The target is a hydrolase, here paired with a 90-residue minibinder.

Target sequence: MTRHIDLSVTVDNTTMSPPSTNLRLETTPHRRGPGFWQVTSVSQSLHTGAHIDSPLHVYRDGITTAEIALDQVLGEAFVVDLSFTGANHEVTIDDLRRGGADDVRKGDIVLLRTDWTDKMYGTWPDYFTRSPYFPPESAEWLVAKGPKNIGFDFFEEYCARLPDFTSEDFPMHRVILGAGVVIMEGLTNLGALPRRRVDFAAPFYKIAGTEGAPARFFATVQGGADR

Starting binder sequence: SNFVELYQRSKDPDSDSYFLVRVGKTEEGVIVLQILFIDEDGDQNLLAWKNFHADDEDDGIDRIYDIIEEKADEYGIIFEAKTDELAQLF

Modelled complex:
């Protein structure tokens, strides 16, 4: 039996955006006359919860999310197991290799699993300021393997710890998006995946002219009837 | 989480809305300041996130209240007098 594993965080009015965005999640229900008819409007940063980034996020000439080919968010995903890391862990090339990243192939969707989101999502400031983080050298090494998409279940930039950080303090985003590789953030539940390679999808909202888009991440696995 | 919370009331005495100000500190000693607007339905709205390094306790506390006052003026929130709670961070 086929089953789907949801790999997305839930967004609600308590959800925090990454520290570089000044976001408000606002919902407004609308009603007309007697009877029940709820229609809700939402206002939010596109970088809230489970979402994808396109190169336009950090490059003026980058493509928008609406221009991303669907095959960049659909296909086989490979899980790099970094669940041995803890708070403030700098994810080195040696860590990536320990997690199995030597087996990444050109065209893979890569899922970097730390379980940080599972443990810490919704905590402030610790989710951001104590996350494992991804230095640019490790990003360069991983990008050189030719993935089409890299997803994180942690806050991957060091900058949340810096005083007075700016847009220039996101070197990991520059390395990955500069190579034309999609970034996925807001992944969770990666420990529920039954194997390192799974069929994966990240359908996203097609909004014209934007650098981010809300998405719903999931894996599809063949669930066998147990005998 | 290792942070201090401060509550700042709306100028409108009939309003249940307020600022919730959270102040934490990283292992490296950087002050992390968050200002949330809590509306009458209890929904949280992030208005500011500021990181900075303070030279000493007095500098840090002064800068925290300066940022709070700036946002309070922008949003019409009455800034409540302080407490000693921020000293816990230093």
């Amino acid at each position: 039996m086929t089953r789907h594993i949801d790999l997305s965080v839930t967004v609600d009015n308590t959800t925090m955006s990454p520290p570089s965005t000044n976001l408000r999640l606002e919902t407004t229900p609308h009603r007309r006359g007697p009877g029940f008819w709820q229609v809700t409007s939402v206002s939010q940063s596109l970088h809230t919860g489970a979402h994808i980034d396109s190169p336009l996020h950090v490059y003026r000439d980058g493509i928008t999310t609406a221009e991303i080919a669907l095959d960049q968010v659909l296909g086989e995903a490979f899980v790099v197991d970094l669940s041995f890391t803890g708070a403030n862990h700098e994810v080195t090339i040696d860590d990536l290799r320990r997690g199995g990243a030597d087996d990444v192939r050109k065209g893979d969707i890569v899922l970097l699993r730390t379980d940080w989101t599972d443990k810490m999502y919704g905590t402030w400031p610790d989710y951001f300021t104590r996350s494992p983080y991804f230095p640019p050298e490790s990003a360069e090494w991983l990008v050189a393997k030719g993935p089409k998409n890299i997803g994180f279940d942690f806050f991957e930039e060091y900058c949340a710890r810096l005083p007075d950080f700016t847009s220039e303090d996101f070197p990991m985003h520059r390395v990955i998006l500069g190579a034309g590789v999609v970034i996925m953030e807001g992944l969770t539940n990666l420990g529920a995946l039954p194997r390192r390679r799974v069929d994966f999808a990240a359908p996203f909202y097609k909004i014209a002219g934007t650098e981010g888009a809300p998405a719903r991440f999931f894996a599809t696995v063949q669930g066998g009837a147990d005998r | 989480s290792n942070f201090v919370e401060l509550y700042q009331r709306s100028k409108d005495p009939d309003s249940d809305s307020y600022f919730l100000v959270r102040v934490g500190k990283t292992e490296e000693g950087v002050i992390v300041l968050q200002i949330l607007f809590i509306d009458e339905d209890g929904d949280q709205n992030l208005l500011a996130w500021k990181n900075f390094h303070a030279d000493d306790e007095d500098d840090g506390i002064d800068r925290i209240y300066d940022i709070i006052e700036e946002k309070a003026d922008e949003y019409g929130i009455i800034f409540e007098a302080k407490t000693d709670e921020l000293a816990q961070l230093f």

The site on the target combines a loop and strand between Asn13 and Pro29, a patch from Trp124 to Arg130, and a segment from Tyr158 to Phe165, along with Asn88. All structures are modelled, and every gain, loss or lack of change described here is a computed estimate rather than a measurement. Each round makes one edit to the incumbent, the best design so far.

## Round 1: position 49

What happens when binder Trp49 is changed to Phe?

Prediction: Binding is reduced, so the starting design remains the incumbent. Trp49, on the binder's fourth strand, rests against target Pro19 and Trp124. With Phe, the binder has no reliable placement. The smaller ring may be unable to span these nonpolar surfaces.

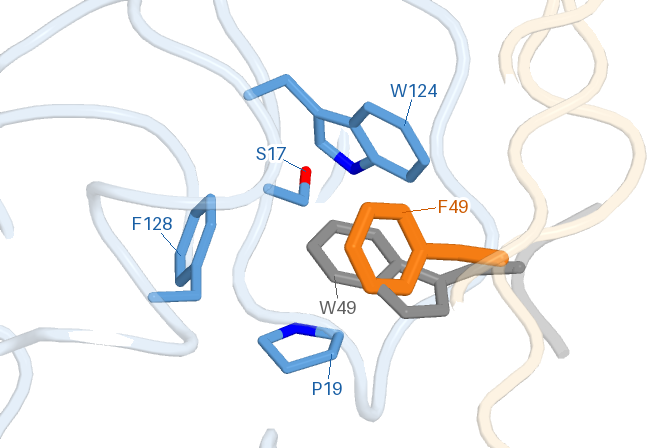
Trp49 to Phe, overlaid on the earlier pose, with the old side chain gray, the new one orange, and target Ser17, Pro19, Trp124 and Phe128 blue. In every panel, a dashed line is a polar contact in that particular model; the description keeps to bonds found in a majority of the models.

## Round 2: position 34

How does Gln34 to Leu, on the binder's third strand, fare?

Prediction: The edit is expected to hurt and is dropped. Gln34 lies against target Trp124, whereas the Leu variant cannot be positioned with confidence. Leucine is more hydrophobic, but its branched shape may fit this spot less well.

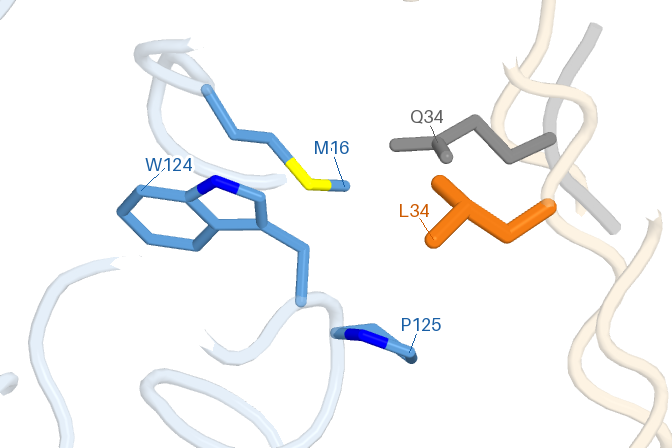
Gln34 to Leu, with target Met16, Trp124 and Pro125.

## Round 3: position 47

What does Leu47 to Val do on the binder's fourth strand?

Prediction: Binding is essentially unchanged, and Leu stays. Neither residue keeps a consistent contact with the target, which may be why shortening the side chain matters little.

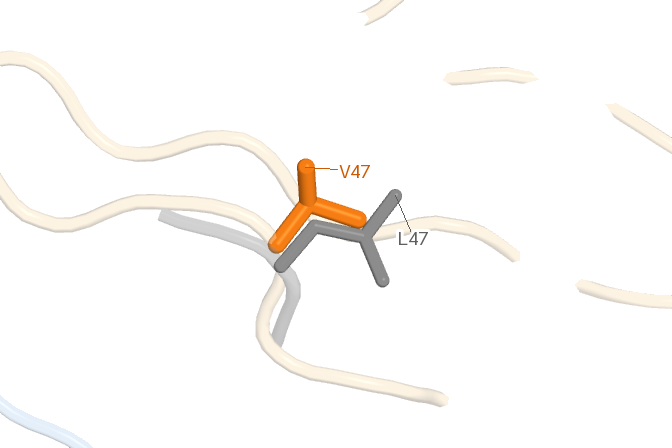
Leu47 to Val, with the old binder overlaid on the new pose and no target residue near enough to draw.

## Round 4: position 44

What follows from Gln44 to Arg on the same strand?

Prediction: This variant is expected to be a weaker binder and is set aside. Gln44 has no persistent target contact at this stage, and with Arg the pose becomes uncertain. The contacts do not explain the loss.

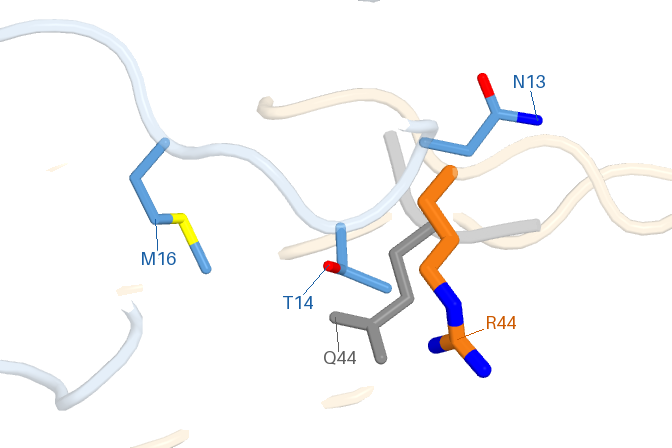
Gln44 to Arg, overlaid on the earlier pose, with target Asn13, Thr14 and Met16.

## Round 5: position 43

How does the neighbouring edit, Asp43 to Asn, compare?

Prediction: Binding is improved, and the variant becomes the incumbent. Asp43 has no lasting contact, while Asn brushes target Asn13 and Leu25. The backbones of binder Gly42 and Gln44 gain hydrogen bonds to target Asn13, and binder Glu28 meets target Arg161, although binder Ser1 loses its bond to the backbone of target Trp124. Removing the charge while keeping the size may let this strand settle closer to the target.

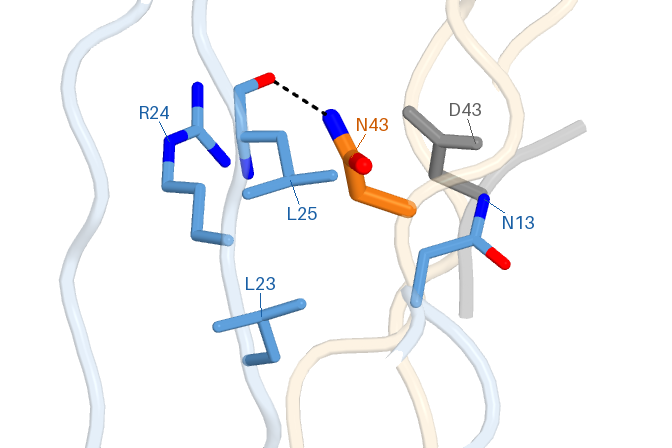
Asp43 to Asn, with target Asn13, Leu23, Arg24 and Leu25.

## Round 6: position 43

What if the binder then goes from Asn43 to Tyr?

Prediction: Expected affinity is lower, so Asn is retained. Tyr gives up the light contacts with target Asn13 and Leu25, and the binder shifts, losing interactions with target Asn88, Arg161 and Pro163. Binder Glu5 gains a salt bridge to target Arg24, and binder Arg22 reaches target Met16, but it also nears the like charge of that same Arg24. Taken with Asp, this suggests that position 43 suits a compact, neutral side chain.

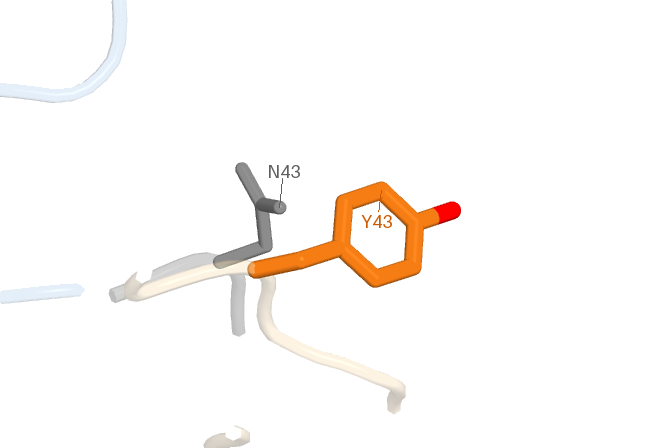
Asn43 to Tyr, with the old binder overlaid on the new pose and no target residue within drawing range.

## Round 7: position 23

What is the effect of Val23 to Arg, on the binder's second strand?

Prediction: Binding is greatly reduced, and the incumbent stands. Val23 only grazes target Trp124, yet the Arg variant has no dependable pose. Valine suits strands well, so a long, charged replacement might disturb the binder's own structure beside Trp124.

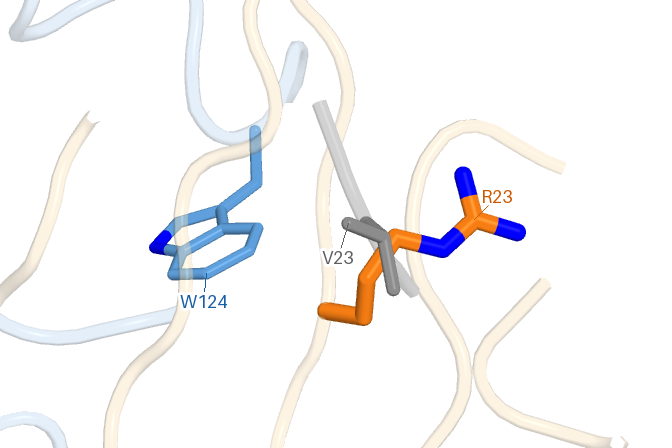
Val23 to Arg, with target Trp124.

## Round 8: position 24

What comes of Gly24 to Ala, one step along that strand?

Prediction: The edit is expected to help and is carried forward. Gly24 hardly reaches target Trp124, while Ala sits against both Trp124 and Pro125. Its methyl group probably fills a small gap beside their rings. Elsewhere, the backbone of binder Leu46 gains a hydrogen bond to target Asn22, and binder Gln44 loses its backbone bond to target Asn13.

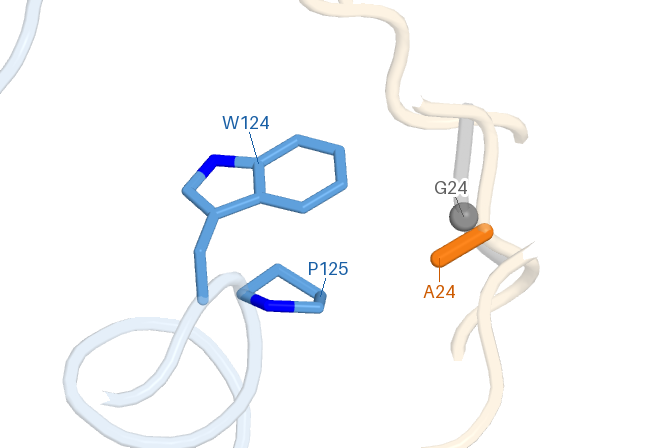
Gly24 to Ala, with target Trp124 and Pro125.

## Round 9: position 46

How does the binder respond to Leu46 to Gln on its fourth strand?

Prediction: It is expected to be a stronger binder and takes over as incumbent. Leu46 touches target Asn22 and bonds to it through its own backbone. Gln lies against target Ser17, hydrogen-bonds to the backbone of Pro18, and pairs backbone to backbone with Leu23. An amide can satisfy exposed backbone groups as leucine's side chain cannot, which plausibly explains the gain.

Binder Asn45 and Trp49 also pick up contacts with target Arg24 and Phe165, respectively. Binder Gln34 parts from target Met16, and binder Asp39 loses its salt bridge to target Arg24.

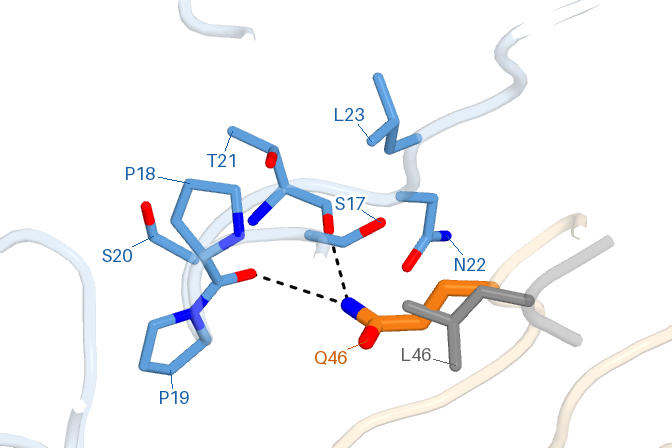
Leu46 to Gln, with target Ser17 through Leu23.

## Round 10: position 3

Does Phe3 to Val, in the binder's opening loop, make a difference?

Prediction: Modelled affinity is about the same, and Phe stays. Both side chains lean on target Trp124, so an aromatic ring seems unnecessary for this contact.

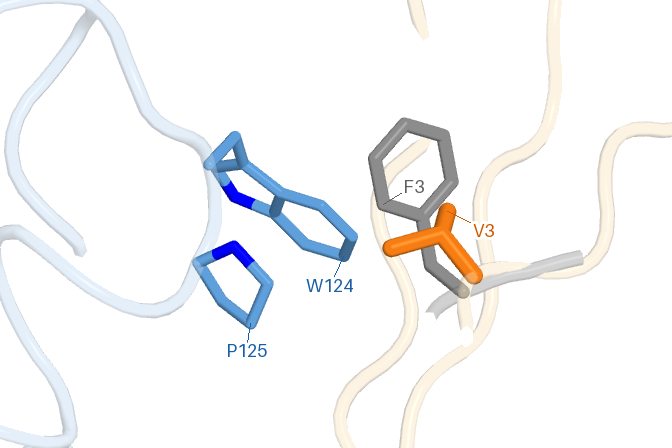
Phe3 to Val, with target Trp124 and Pro125.

## Round 11: position 53

What about His53 to Lys, in the loop after the binder's fourth strand?

Prediction: The edit is expected to be neutral and is not kept. His53 rests on target Pro163, which Lys only skims. Loosening this contact appears to cost little.

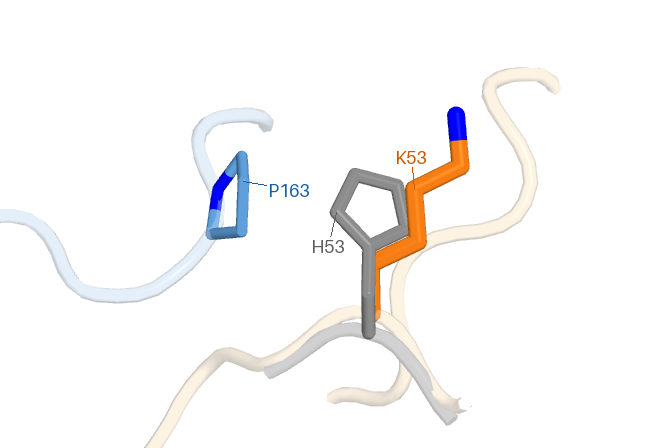
His53 to Lys, with target Pro163.

## Round 12: position 23

Where does binder Val23 to Tyr rank?

Prediction: Expected affinity is lower, so Val remains. Either residue makes only glancing contact with target Trp124, but with Tyr present, binder Ala24 no longer lies against that ring. Since Arg is also disfavored, bulk here may distort the strand that presents Ala24.

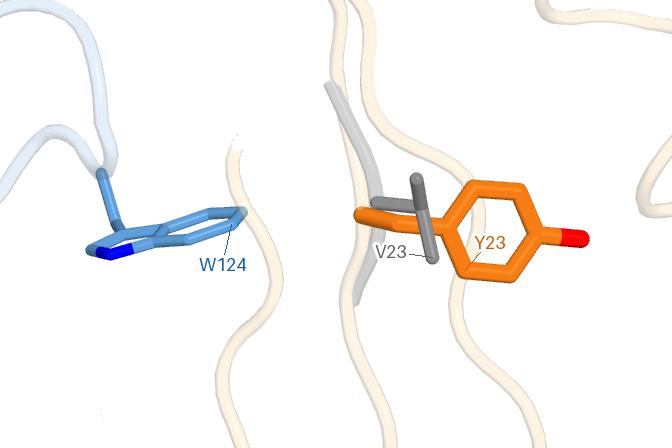
Val23 to Tyr, with target Trp124.

## Round 13: position 41

What does Asp41 to Arg do in the loop before the binder's fourth strand?

Prediction: Computed affinity is higher, making this the new incumbent. Asp41 just reaches target Asn13, whereas Arg41 hydrogen-bonds to it through the binder's backbone. The charge reversal may alter how the loop sits, but no salt bridge appears, and the side chain's role is unclear.

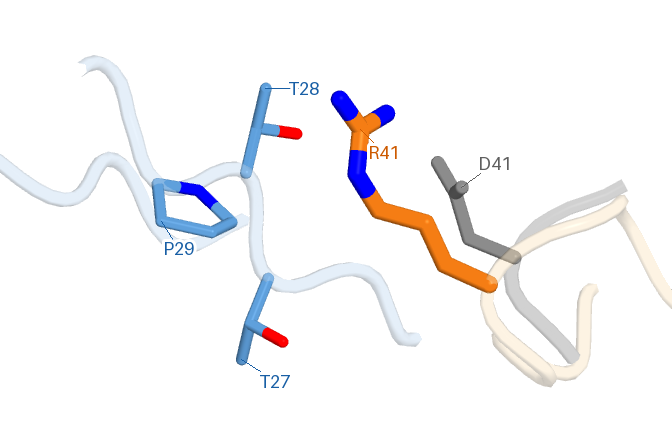
Asp41 to Arg, with target Thr27, Thr28 and Pro29.

## Round 14: position 53

How does His53 to Lys fare in a binder that now carries Arg41?

Prediction: Binding is again about unchanged, and His is retained. This time Lys sits against target Pro163 just as His does. Binder Asn45 adds a hydrogen bond to the backbone of target Leu25, without evident benefit.

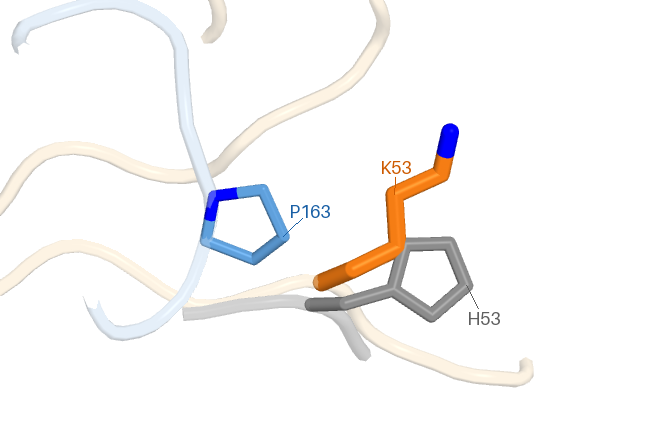
His53 to Lys, shown beside target Pro163.

## Round 15: position 3

What results from binder Phe3 to Lys?

Prediction: The variant is expected to bind about as well, and the incumbent holds. Lys keeps the contact with target Trp124 and adds a hydrogen bond to its backbone, while binder Ser1 loses a backbone bond to target Asp126. The gain and loss may offset each other.

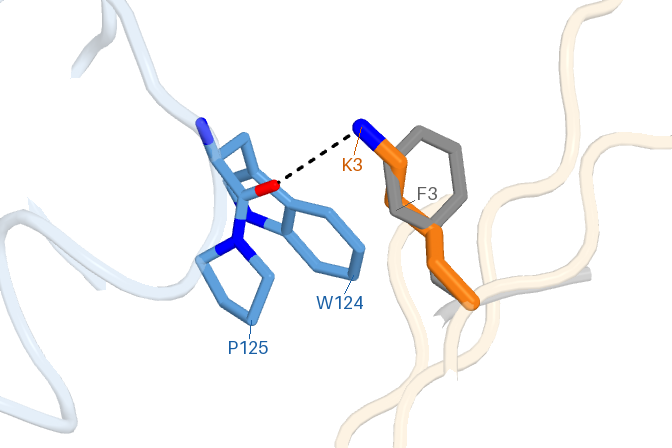
Phe3 to Lys, with target Trp124 and Pro125.

## Round 16: position 27

What happens with Glu27 to Asp, in the loop after the binder's second strand?

Prediction: Modelled affinity stays level, and Glu remains. Both acids hydrogen-bond to target Asn88 and form a salt bridge with Arg130, so either length seems adequate. Binder Val30 loses contact with target Leu162 at no clear cost.

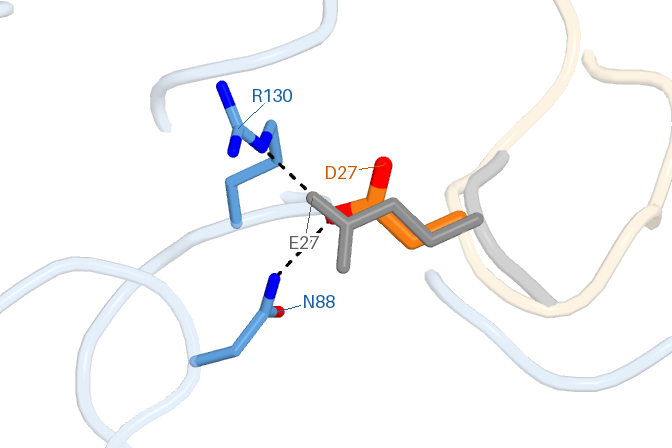
Glu27 to Asp, with target Asn88 and Arg130.

## The best design

The top-ranked variant carries Gly24 to Ala, Asp41 to Arg, Asp43 to Asn and Leu46 to Gln. It is expected to be a much stronger binder than the starting design, and its interface is modelled with confidence.

Final binder sequence: SNFVELYQRSKDPDSDSYFLVRVAKTEEGVIVLQILFIDERGNQNQLAWKNFHADDEDDGIDRIYDIIEEKADEYGIIFEAKTDELAQLF

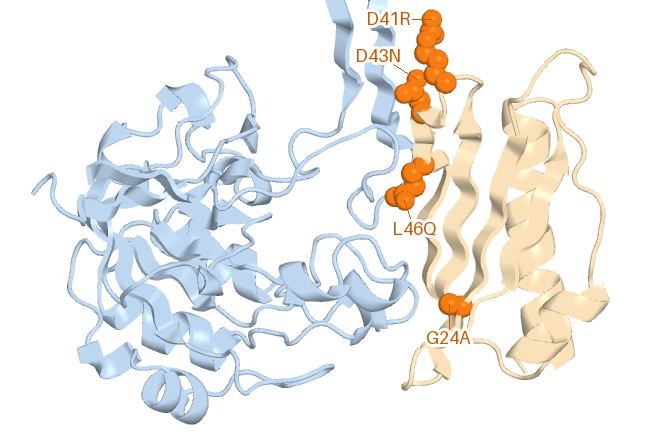
The final complex, with the target pale blue, the binder pale orange, and side chains that differ from the start as orange spheres.

## What does this target want from a binder?

The predictions favor a close fit around target Trp124, supplied by binder Phe3, Arg22, Ala24, Val32, Gln34 and Trp49. They prefer Ala to Gly at position 24, Gln to Leu at 34, and Trp to Phe at 49, where the large ring also reaches target Pro19, Phe128 and Phe165.

Along the target's Asn13 to Thr27 stretch, they favor hydrogen bonding, with neutral amides at binder positions 43 and 46, backbone pairing through Gln44 and Gln46, and Arg over Asp at 41. Binder Asn51 bonds to the target backbone at Ala160, Leu162 and Asp164, though no edit tests it.

Other binder positions look more permissive: Phe, Val or Lys serves at 3, His or Lys at 53, either acid at 27, and Leu or Val at 47. The predictions argue against Tyr at 43, Arg at 44, and bulky replacements for Val23, especially Arg.